# Side-chain changes in a nanobody against isopentenyl-diphosphate Delta-isomerase

The surface considered here lies on isopentenyl-diphosphate Delta-isomerase from Hyphomicrobium. It comprises a stretch of β-strand, part of a helix and the loop that runs from that helix to the C-terminus. The binder is a nanobody (VHH) of 114 residues. All structures and binding effects described below are model predictions, and experiments might show something different.

Target sequence: MLLEEVVLVDHEDNEIGFAEKLEAHRQGALHRAFSVMVWDSKGRLLLQRRQVDKYHSGGLWTNTCCGHPRPGETTLQAAARRLNEEMRVICPLTPIGTFTYRAELDAGLTEHEFVHVFRGTYDGVIAPDPVECDGYSWTSPDVIRKQVAAEPQCFSAWFKKYVEAEWPIAPPG

Starting nanobody: QVQLVETGGGLVQPGGSLRLSCTASGFTFSRYVMTWYRQAPGKQRELVAVIYVIGGETNYTDSVRGRFTISRDNTKNMVYLQMNSLKPEDTAVYYCNVGTYDSWGQGTQVTVSS

A model of the two together, with the target as the first chain:
């Protein structure tokens, strides 16, 4: 069984190699990622609270789902797989754009990611996998902005960058 | 290396129009969401408009909806912001962006004043 690997990329998202996931974060190496934004019909974004035992950013609120494609996996395949695993949601996902960022995380780790951003819609029951996630919330963008401004320490580093950039968490137009 | 160069700013009277342009290089332009932001003195930078890759979908902040139009030309690697019915509150430095959190151009100044 192979170690969990991520896809190393250049700034054009060309695959240039692979690295073990934790080592890529220790080195701050640019790697491919995805983020999923699931909206309900009331214009609210599905947020998750990360399980406290996650290897970084445990106990923090963030967007619906994020993660890394495996070698040979498309970002859409990875996004759909992880959305189902973590949040137990199955819905069509639309790629809406890409976002590159660098952020210092807890435990001496650095995220440096080329992120494929996906949007989905879902109005069903939310029952996330408790191993991955210990809370969820349907939250409007206005409330999100207020909460992040008031208590930024409660949100993941990448989610705060999405809030600052705004377009990754803009409701469908 | 990603380079974004904004042009087309200037001084204009209320009710007037300007067209901003952004020339982009150093990446495969057609693959990326393009955005316009603005920053007024003493204020945080705010999103103005976004044009997505798929379907030509656009979105706007409420204060400019119906007055501003974002567009792109993938053959010229250009993104545009047509600004009509300008108001003094539109006065700001305008920046285009390609979804990079850490890289910004110099921007172009728009001043709406009598």
């Amino acid at each position: 069984m192979l170690l969990e690997e991520v896809v190393l990329v250049d700034h054009e998202d060309n695959e240039i190699g692979f690295a073990e996931k934790l080592e890529a974060h220790r080195q701050g190496a640019l790697h491919r990622a995805f983020s999923v934004m699931v909206w309900d019909s009331k214009g609210r974004l599905l947020l998750q609270r990360r399980q406290v035992d996650k290897y970084h950013s445990g106990g923090l609120w963030t967007n619906t789902c994020c993660g890394h494609p495996r070698p040979g996996e498309t970002t859409l395949q990875a996004a759909a797989r992880r959305l189902n695993e973590e949040m137990r949601v199955i819905c069509p996902l639309t790629p809406i754009g890409t976002f590159t960022y660098r952020a210092e995380l807890d435990a001496g780790l650095t995220e440096h990611e080329f992120v494929h951003v996906f949007r989905g819609t879902y109005d069903g029951v939310i029952a996330p996998d408790p191993v991955e996630c210990d809370g969820y919330s349907w939250t409007s963008p206005d409330v999100i902005r207020k909460q992040v401004a008031a208590e930024p320490q409660c949100f993941s580093a990448w989610f705060k960058k999405y809030v600052e950039a705004e377009w990754p968490i803009a409701p469908p137009g | 290396q990603v380079q974004l160069v904004e042009t087309g700013g200037g001084l204009v009277q209320p009710g007037g129009s300007l067209r901003l342009s952004c020339t982009a290089s150093g990446f495969t332009f057609s693959r990326y969401v393009m955005t316009w932001y603005r920053q007024a003195p003493g204020k945080q930078r705010e999103l103005v408009a976004v044009i997505y890759v798929i379907g030509g979908e656009t979105n706007y902040t409420d204060s400019v909806r119906g007055r501003f139009t974002i567009s792109r030309d993938n053959t010229k690697n250009m993104v545009y912001l047509q600004m009509n019915s300008l108001k003094p509150e539109d006065t700001a430095v305008y920046y285009c962006n390609v979804g990079t959190y850490d890289s910004w151009g110099q921007g172009t100044q728009v001043t709406v004043s009598s």

Residues are numbered sequentially along each chain, without an antibody numbering scheme. On the target, the strand includes Pro95 to Arg102, the helix carries Lys161, Glu164 and Ala165, and the loop continues from Glu166 to Gly173. Each step changes the incumbent, meaning the best design so far, and is compared with it. The first incumbent is the starting nanobody, which the model cannot place on the target with confidence.

## CDR3, CDR1 and the target strand

Step 1 makes the change G99L in CDR3, and predicted affinity decreases. The binder has no reliable pose with either glycine or leucine at this position, so no contact can explain the difference. The starting sequence remains the incumbent.

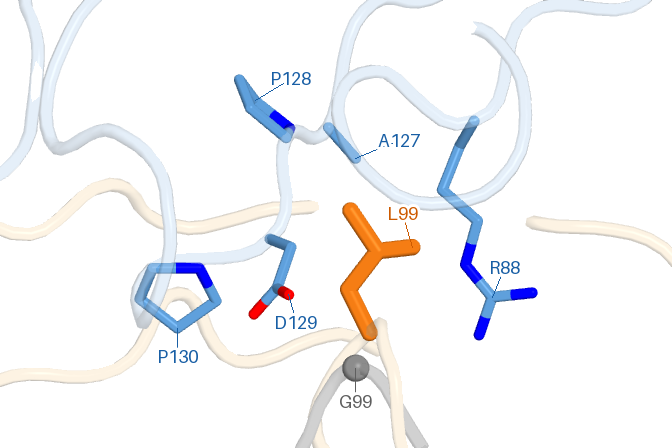
G99L, with the old binder laid onto the new pose near target Arg88 and Ala127 to Pro130; in the close-ups the old side chain is gray, the new one orange and the target's residues blue. Here and below, any dashes link polar atoms that lie close in one sampled model; a bond that most other predictions lack is treated as absent in the text.

Step 2 introduces Y32D in CDR1, and predicted affinity increases greatly. A defined complex now emerges, in which binder Asp32 packs against target Gly97 and Thr98 and hydrogen bonds with both the side chain and the backbone of Thr98. A short carboxylate can accept hydrogen bonds from a hydroxyl and a backbone amide, which probably suits this strand better than the bulky tyrosine ring. Y32D is carried forward.

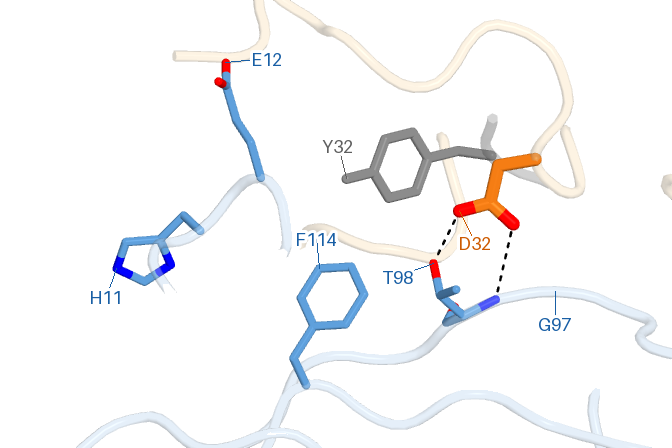
Y32D with target His11, Glu12, Gly97, Thr98 and Phe114.

In step 3, D32N makes the nanobody much less likely to bind, by the model. The aspartate's contacts with target Gly97 and Thr98 give way to an uncertain placement of the whole binder. Asparagine is nearly the same size, but it is neutral and replaces an accepting oxygen with a donating amide group. Shape alone therefore seems insufficient here, and Asp32 stays.

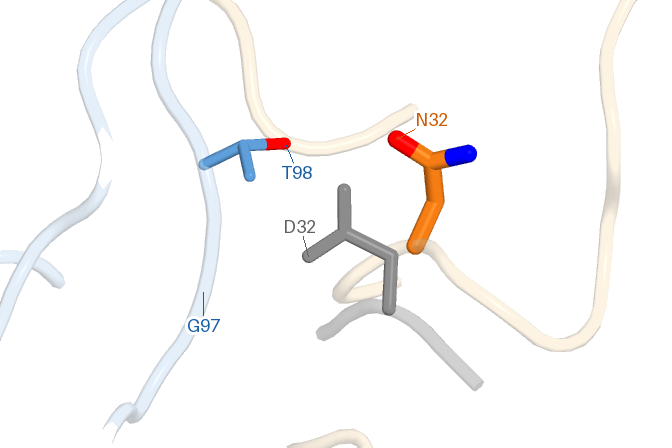
D32N beside target Gly97 and Thr98.

The CDR3 change T100H, in step 4, is predicted to be very harmful. The binder's threonine only grazes target Thr98, Phe99 and Thr100, yet with histidine the model finds no dependable pose. The ring may be too large to lie so close to the strand, although such light contacts do not establish a cause.

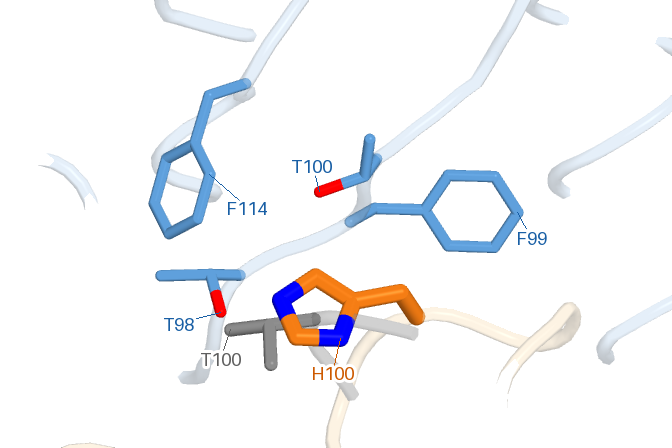
T100H, laid onto the earlier design's pose, with target Thr98, Phe99, Thr100 and Phe114.

## CDR2 and the C-terminal loop

Step 5 tests N59D in CDR2, with a strongly negative predicted effect. Binder Asn59 lies at the fringe of target Ala170 and Pro171, and the aspartate variant cannot be placed reliably. Neither target side chain offers a partner for a negative charge, which may be part of the cost.

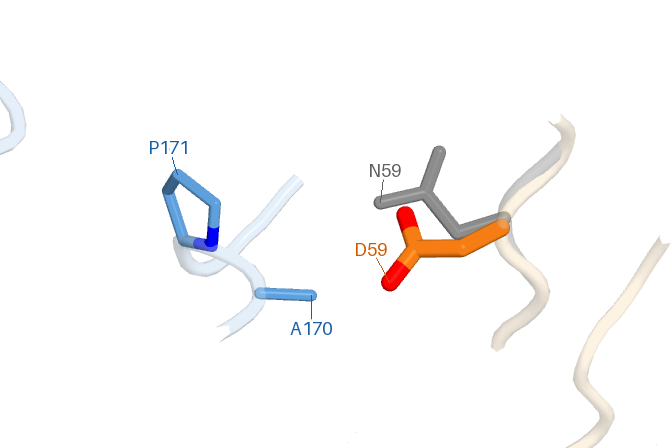
N59D, laid onto the earlier design's pose, near target Ala170 and Pro171.

With V50L in step 6, predicted affinity falls sharply. Binder Val50 packs against target Trp167, whereas leucine leaves the complex poorly defined. Both residues are hydrophobic, so the likely difficulty is shape: leucine reaches farther and branches later, and the space beside the indole ring may not accommodate it.

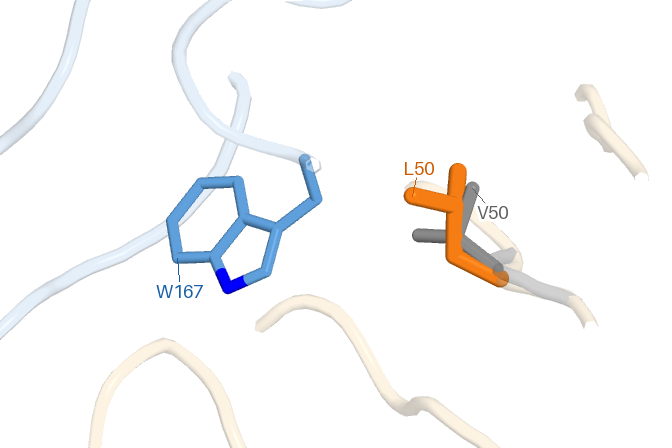
V50L, laid onto the earlier design's pose, next to target Trp167.

Step 7, V53I, leaves predicted affinity essentially unchanged. Binder Val53 makes only glancing contact with target Pro95 and Ile96, while isoleucine packs against Ile96 and Gly97. Elsewhere, binder Tyr101 comes to rest on target Glu164 and Ala165. The site apparently has room for a slightly longer β-branched residue, but the added contacts bring no net predicted gain, and the incumbent keeps valine.

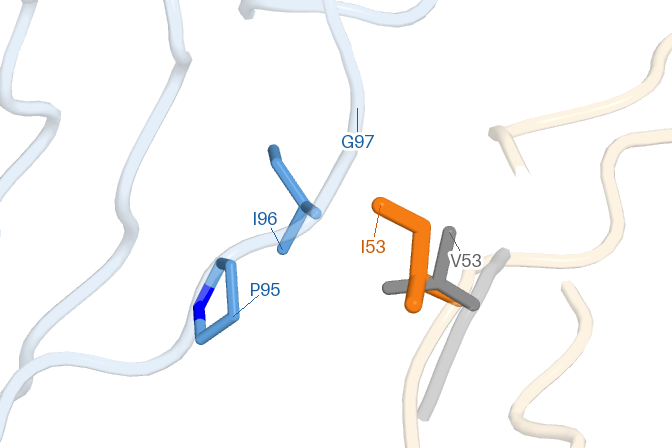
V53I with target Pro95, Ile96 and Gly97.

Step 8 combines I54M/E57L, and the model rates the variant far less likely to bind. In the incumbent, binder Ile54 packs against target Thr94 and Pro95. Binder Glu57 forms a salt bridge with target Arg119 and a hydrogen bond to the backbone of Gly173. Leucine can supply neither polar interaction, and methionine is more flexible than isoleucine. Either change could account for the loss of a defined pose.

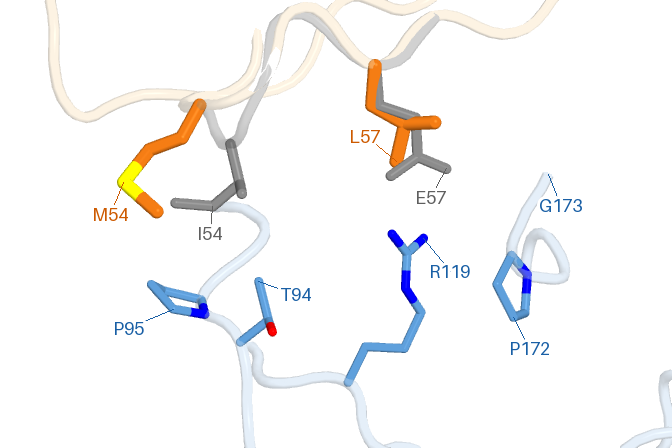
I54M/E57L, laid onto the earlier design's pose, with target Thr94, Pro95, Arg119, Pro172 and Gly173.

## CDR loops along the strand

G99Q, in step 9, is predicted to do substantial harm. Binder Gly99 lightly touches target Thr98, Phe99 and Trp167, and glutamine leaves no trustworthy pose. Leucine was also unfavorable here, though in the starting sequence. Since both a polar and a nonpolar replacement fare worse, the position may need glycine's small size or its backbone freedom.

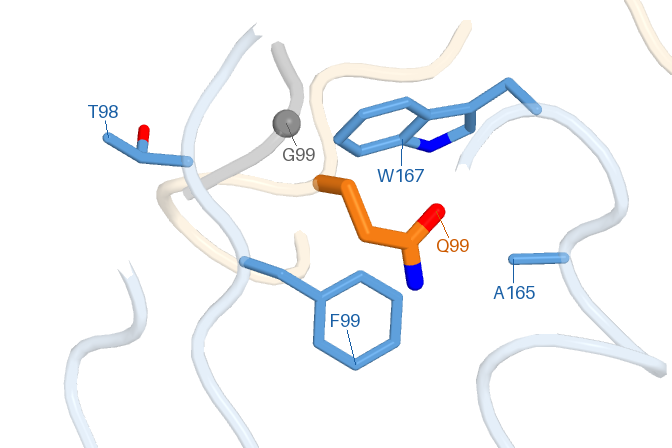
G99Q among target Thr98, Phe99, Ala165 and Trp167.

Step 10 pairs D32S/Y52L, and predicted affinity decreases steeply. Serine removes the carboxylate that bonds with target Thr98. Binder Tyr52, in CDR2, packs against target Ile96 and hydrogen bonds to the backbone of Trp167, and leucine has neither its ring nor its hydroxyl. The model no longer settles on a pose, and the two changes cannot be judged separately.

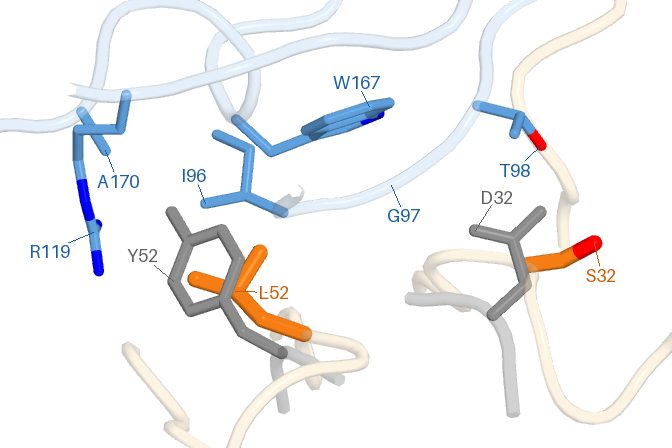
D32S/Y52L with target Ile96, Gly97, Thr98, Arg119, Trp167 and Ala170.

For G26W in CDR1, step 11, the predicted effect is markedly negative. Binder Gly26 just brushes target Glu12, and the tryptophan variant has no assured placement. So slight a contact does not explain the result. One possibility is that the large ring disturbs the conformation of CDR1.

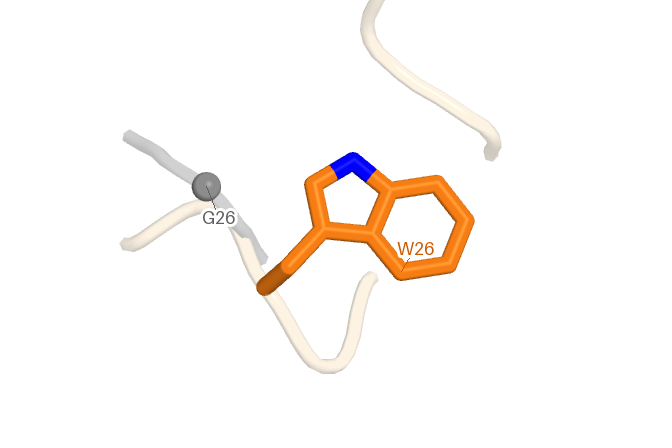
G26W, with no target residue close enough to be drawn.

In step 12, D32S/I54T leaves the nanobody much less likely to bind, according to the model, and without a defined pose. The binder again gives up the aspartate that engages target Thr98, while a smaller, more polar threonine replaces the isoleucine lying on target Thr94 and Pro95. Serine is common to this variant and that of step 10, which makes it a suspect, but it is never tested alone.

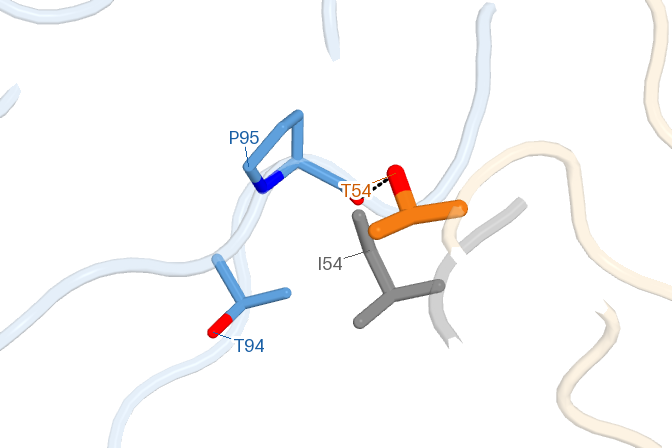
The I54T change of this pair, beside target Thr94 and Pro95.

Step 13 makes the single change D32Q, and predicted affinity drops by a wide margin. Glutamine still hydrogen bonds with target Thr98, but it loses the bond to that residue's backbone and the packing against the strand. Binder Val33 also loses its packing on target Gly97. Taken with the asparagine result, this suggests that the site needs a compact, charged acceptor and that a polar side chain as such is not enough. The incumbent still carries only Y32D.

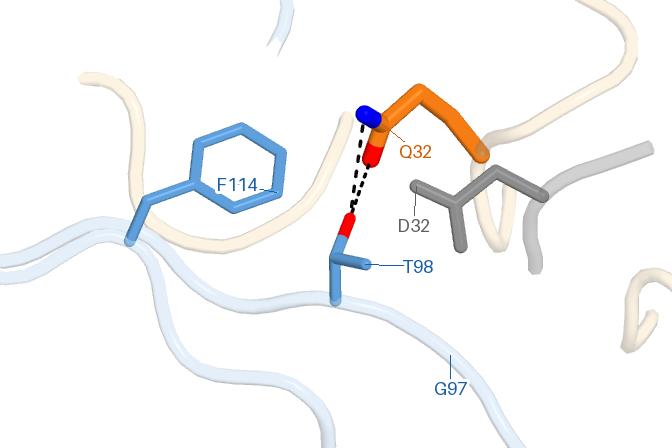
D32Q with target Gly97, Thr98 and Phe114.

## The helix, the strand and Trp167

Step 14 introduces Y101L in CDR3, which is predicted to be helpful. The binder's tyrosine has no persistent contact in the incumbent, whereas leucine packs against target Phe99, Lys161, Glu164 and Ala165. It seems to fit between strand and helix, where the aliphatic parts of lysine and glutamate can add to a nonpolar surface. Binder Gly99 also gains a backbone-to-backbone hydrogen bond with target Thr100, and the binder's own Thr100 bonds to the backbone of that same residue. Y101L joins Y32D in the incumbent.

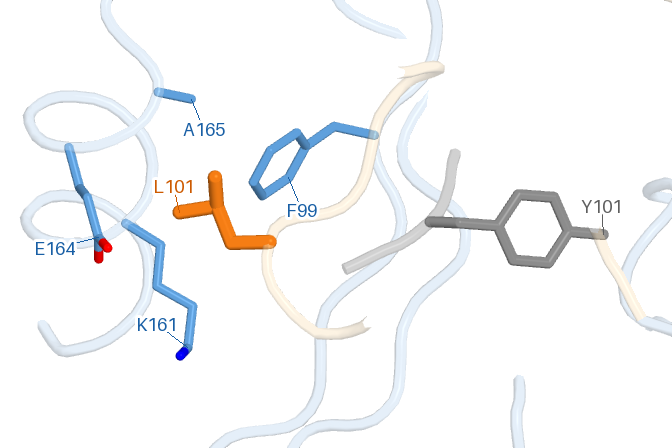
Y101L, with the old binder laid onto the new pose, among target Phe99, Lys161, Glu164 and Ala165.

The predicted effect of V53Y/D102W, in step 15, is severely negative. In this incumbent, binder Val53 packs against target Ile96, and binder Asp102 in CDR3 skims target Thr100, Tyr101 and Arg102. With large aromatic residues at both positions, the placement becomes uncertain. Crowding at either site or loss of the charge near Arg102 could be responsible, and the pair does not distinguish these causes.

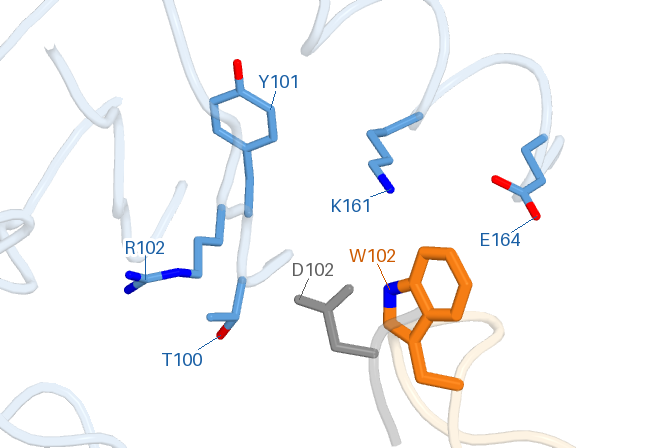
The D102W change of this pair, with target Thr100, Tyr101, Arg102, Lys161 and Glu164.

Y52D, in step 16, greatly lowers predicted affinity. Binder Tyr52 packs against target Ile96 and Trp167 and hydrogen bonds to the Trp167 backbone, while the aspartate variant has no reliable pose. Aspartate probably leaves these nonpolar side chains uncovered and places a charge beside them. The tyrosine is retained.

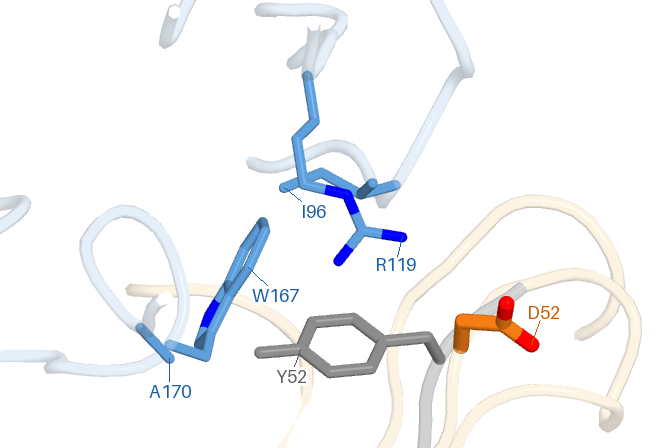
Y52D with target Ile96, Arg119, Trp167 and Ala170.

Step 17 combines G26N/T35I in CDR1, and the nanobody becomes more likely to bind, by the model. Binder Asn26, like the glycine before it, makes only marginal contact with target Glu12. Binder Ile35 packs against target Trp167 as threonine did, but offers the ring an entirely nonpolar side chain. That is a plausible source of the gain, although neither change is isolated.

The hydrogen bonds of CDR2 shift as well. Binder Val53 gains a backbone-to-backbone bond with target Ile96, while binder Tyr52 and Glu57 lose their bonds to the backbones of target Trp167 and Gly173, respectively. Both changes are carried forward.

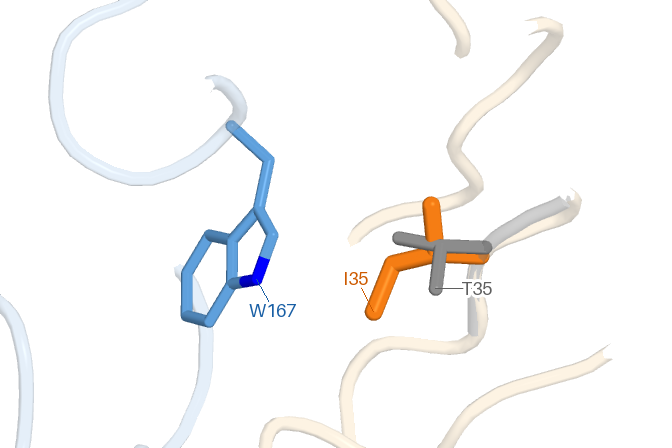
The T35I change of this pair, against target Trp167.

In step 18, V98P in CDR3 is predicted to be highly harmful. Valine and proline alike have only slight contact with target Thr98, and the losses appear elsewhere. Binder Gly99 loses its backbone bond with target Thr100, binder Leu101 no longer packs on target Phe99, and binder Val50 no longer packs on target Trp167. Proline restricts the backbone and lacks an amide hydrogen, so it probably distorts the CDR3 segment that lies along the strand. The incumbent keeps Val98.

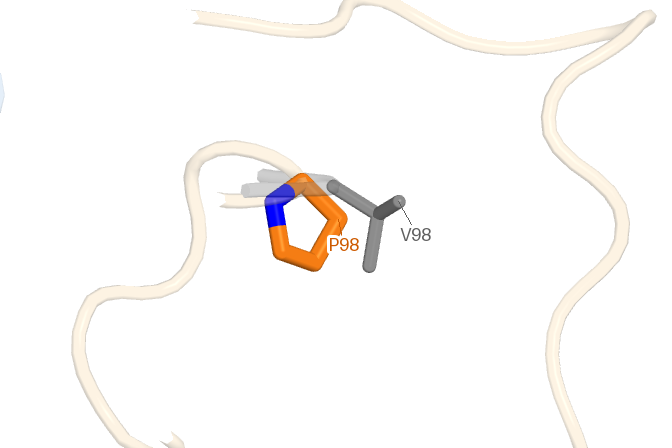
V98P, with no target residue near enough to be shown.

## The assembled interface

The best design is that of step 17, which carries G26N/Y32D/T35I/Y101L. It is far more likely to bind than the starting nanobody, by the model, and its interface is predicted with confidence.

Final nanobody: QVQLVETGGGLVQPGGSLRLSCTASNFTFSRDVMIWYRQAPGKQRELVAVIYVIGGETNYTDSVRGRFTISRDNTKNMVYLQMNSLKPEDTAVYYCNVGTLDSWGQGTQVTVSS

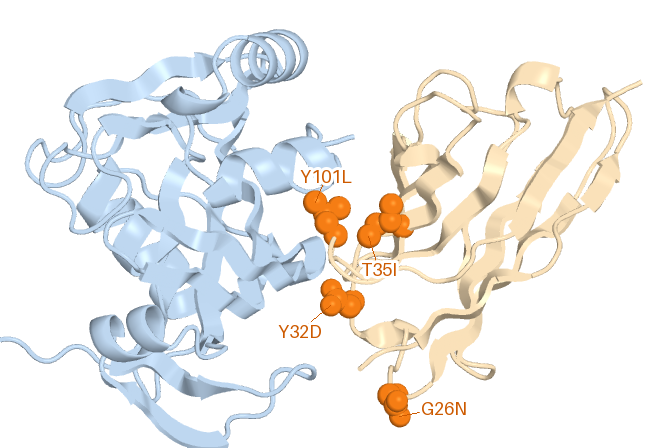
The whole final complex, with the target in pale blue, the binder in pale orange and the side chains that differ from the start as orange spheres.

Along the target strand, the predictions favor a short carboxylate at binder position 32 to bond with target Thr98. They also favor a binder backbone that can pair with the strand, as Val53 does with target Ile96 and Gly99 with target Thr100. A small threonine at binder position 100 adds to this hydrogen bonding, and binder Tyr52 and Ile54 cover target Ile96 and Pro95, respectively.

Around target Trp167, the favored design presents nonpolar side chains from binder Val33, Ile35, Leu47 and Val50. Between target Phe99 and the helix, the model prefers leucine to tyrosine at binder position 101. Binder Glu57 forms a salt bridge with target Arg119. The framework contributes too, though no step tests it: binder Arg45 pairs with target Glu164, Tyr37 bonds to the backbone of target Ala165, and Leu47 makes a backbone hydrogen bond with target Glu166.

The predictions argue against neutral substitutes for binder Asp32, aspartate at positions 52 or 59, and proline at 98. They also disfavor added bulk at binder positions 50, 99 and 100, and tryptophan at 26. Several of these residues have little contact with the target, so a light contact should not be taken as a sign of free space.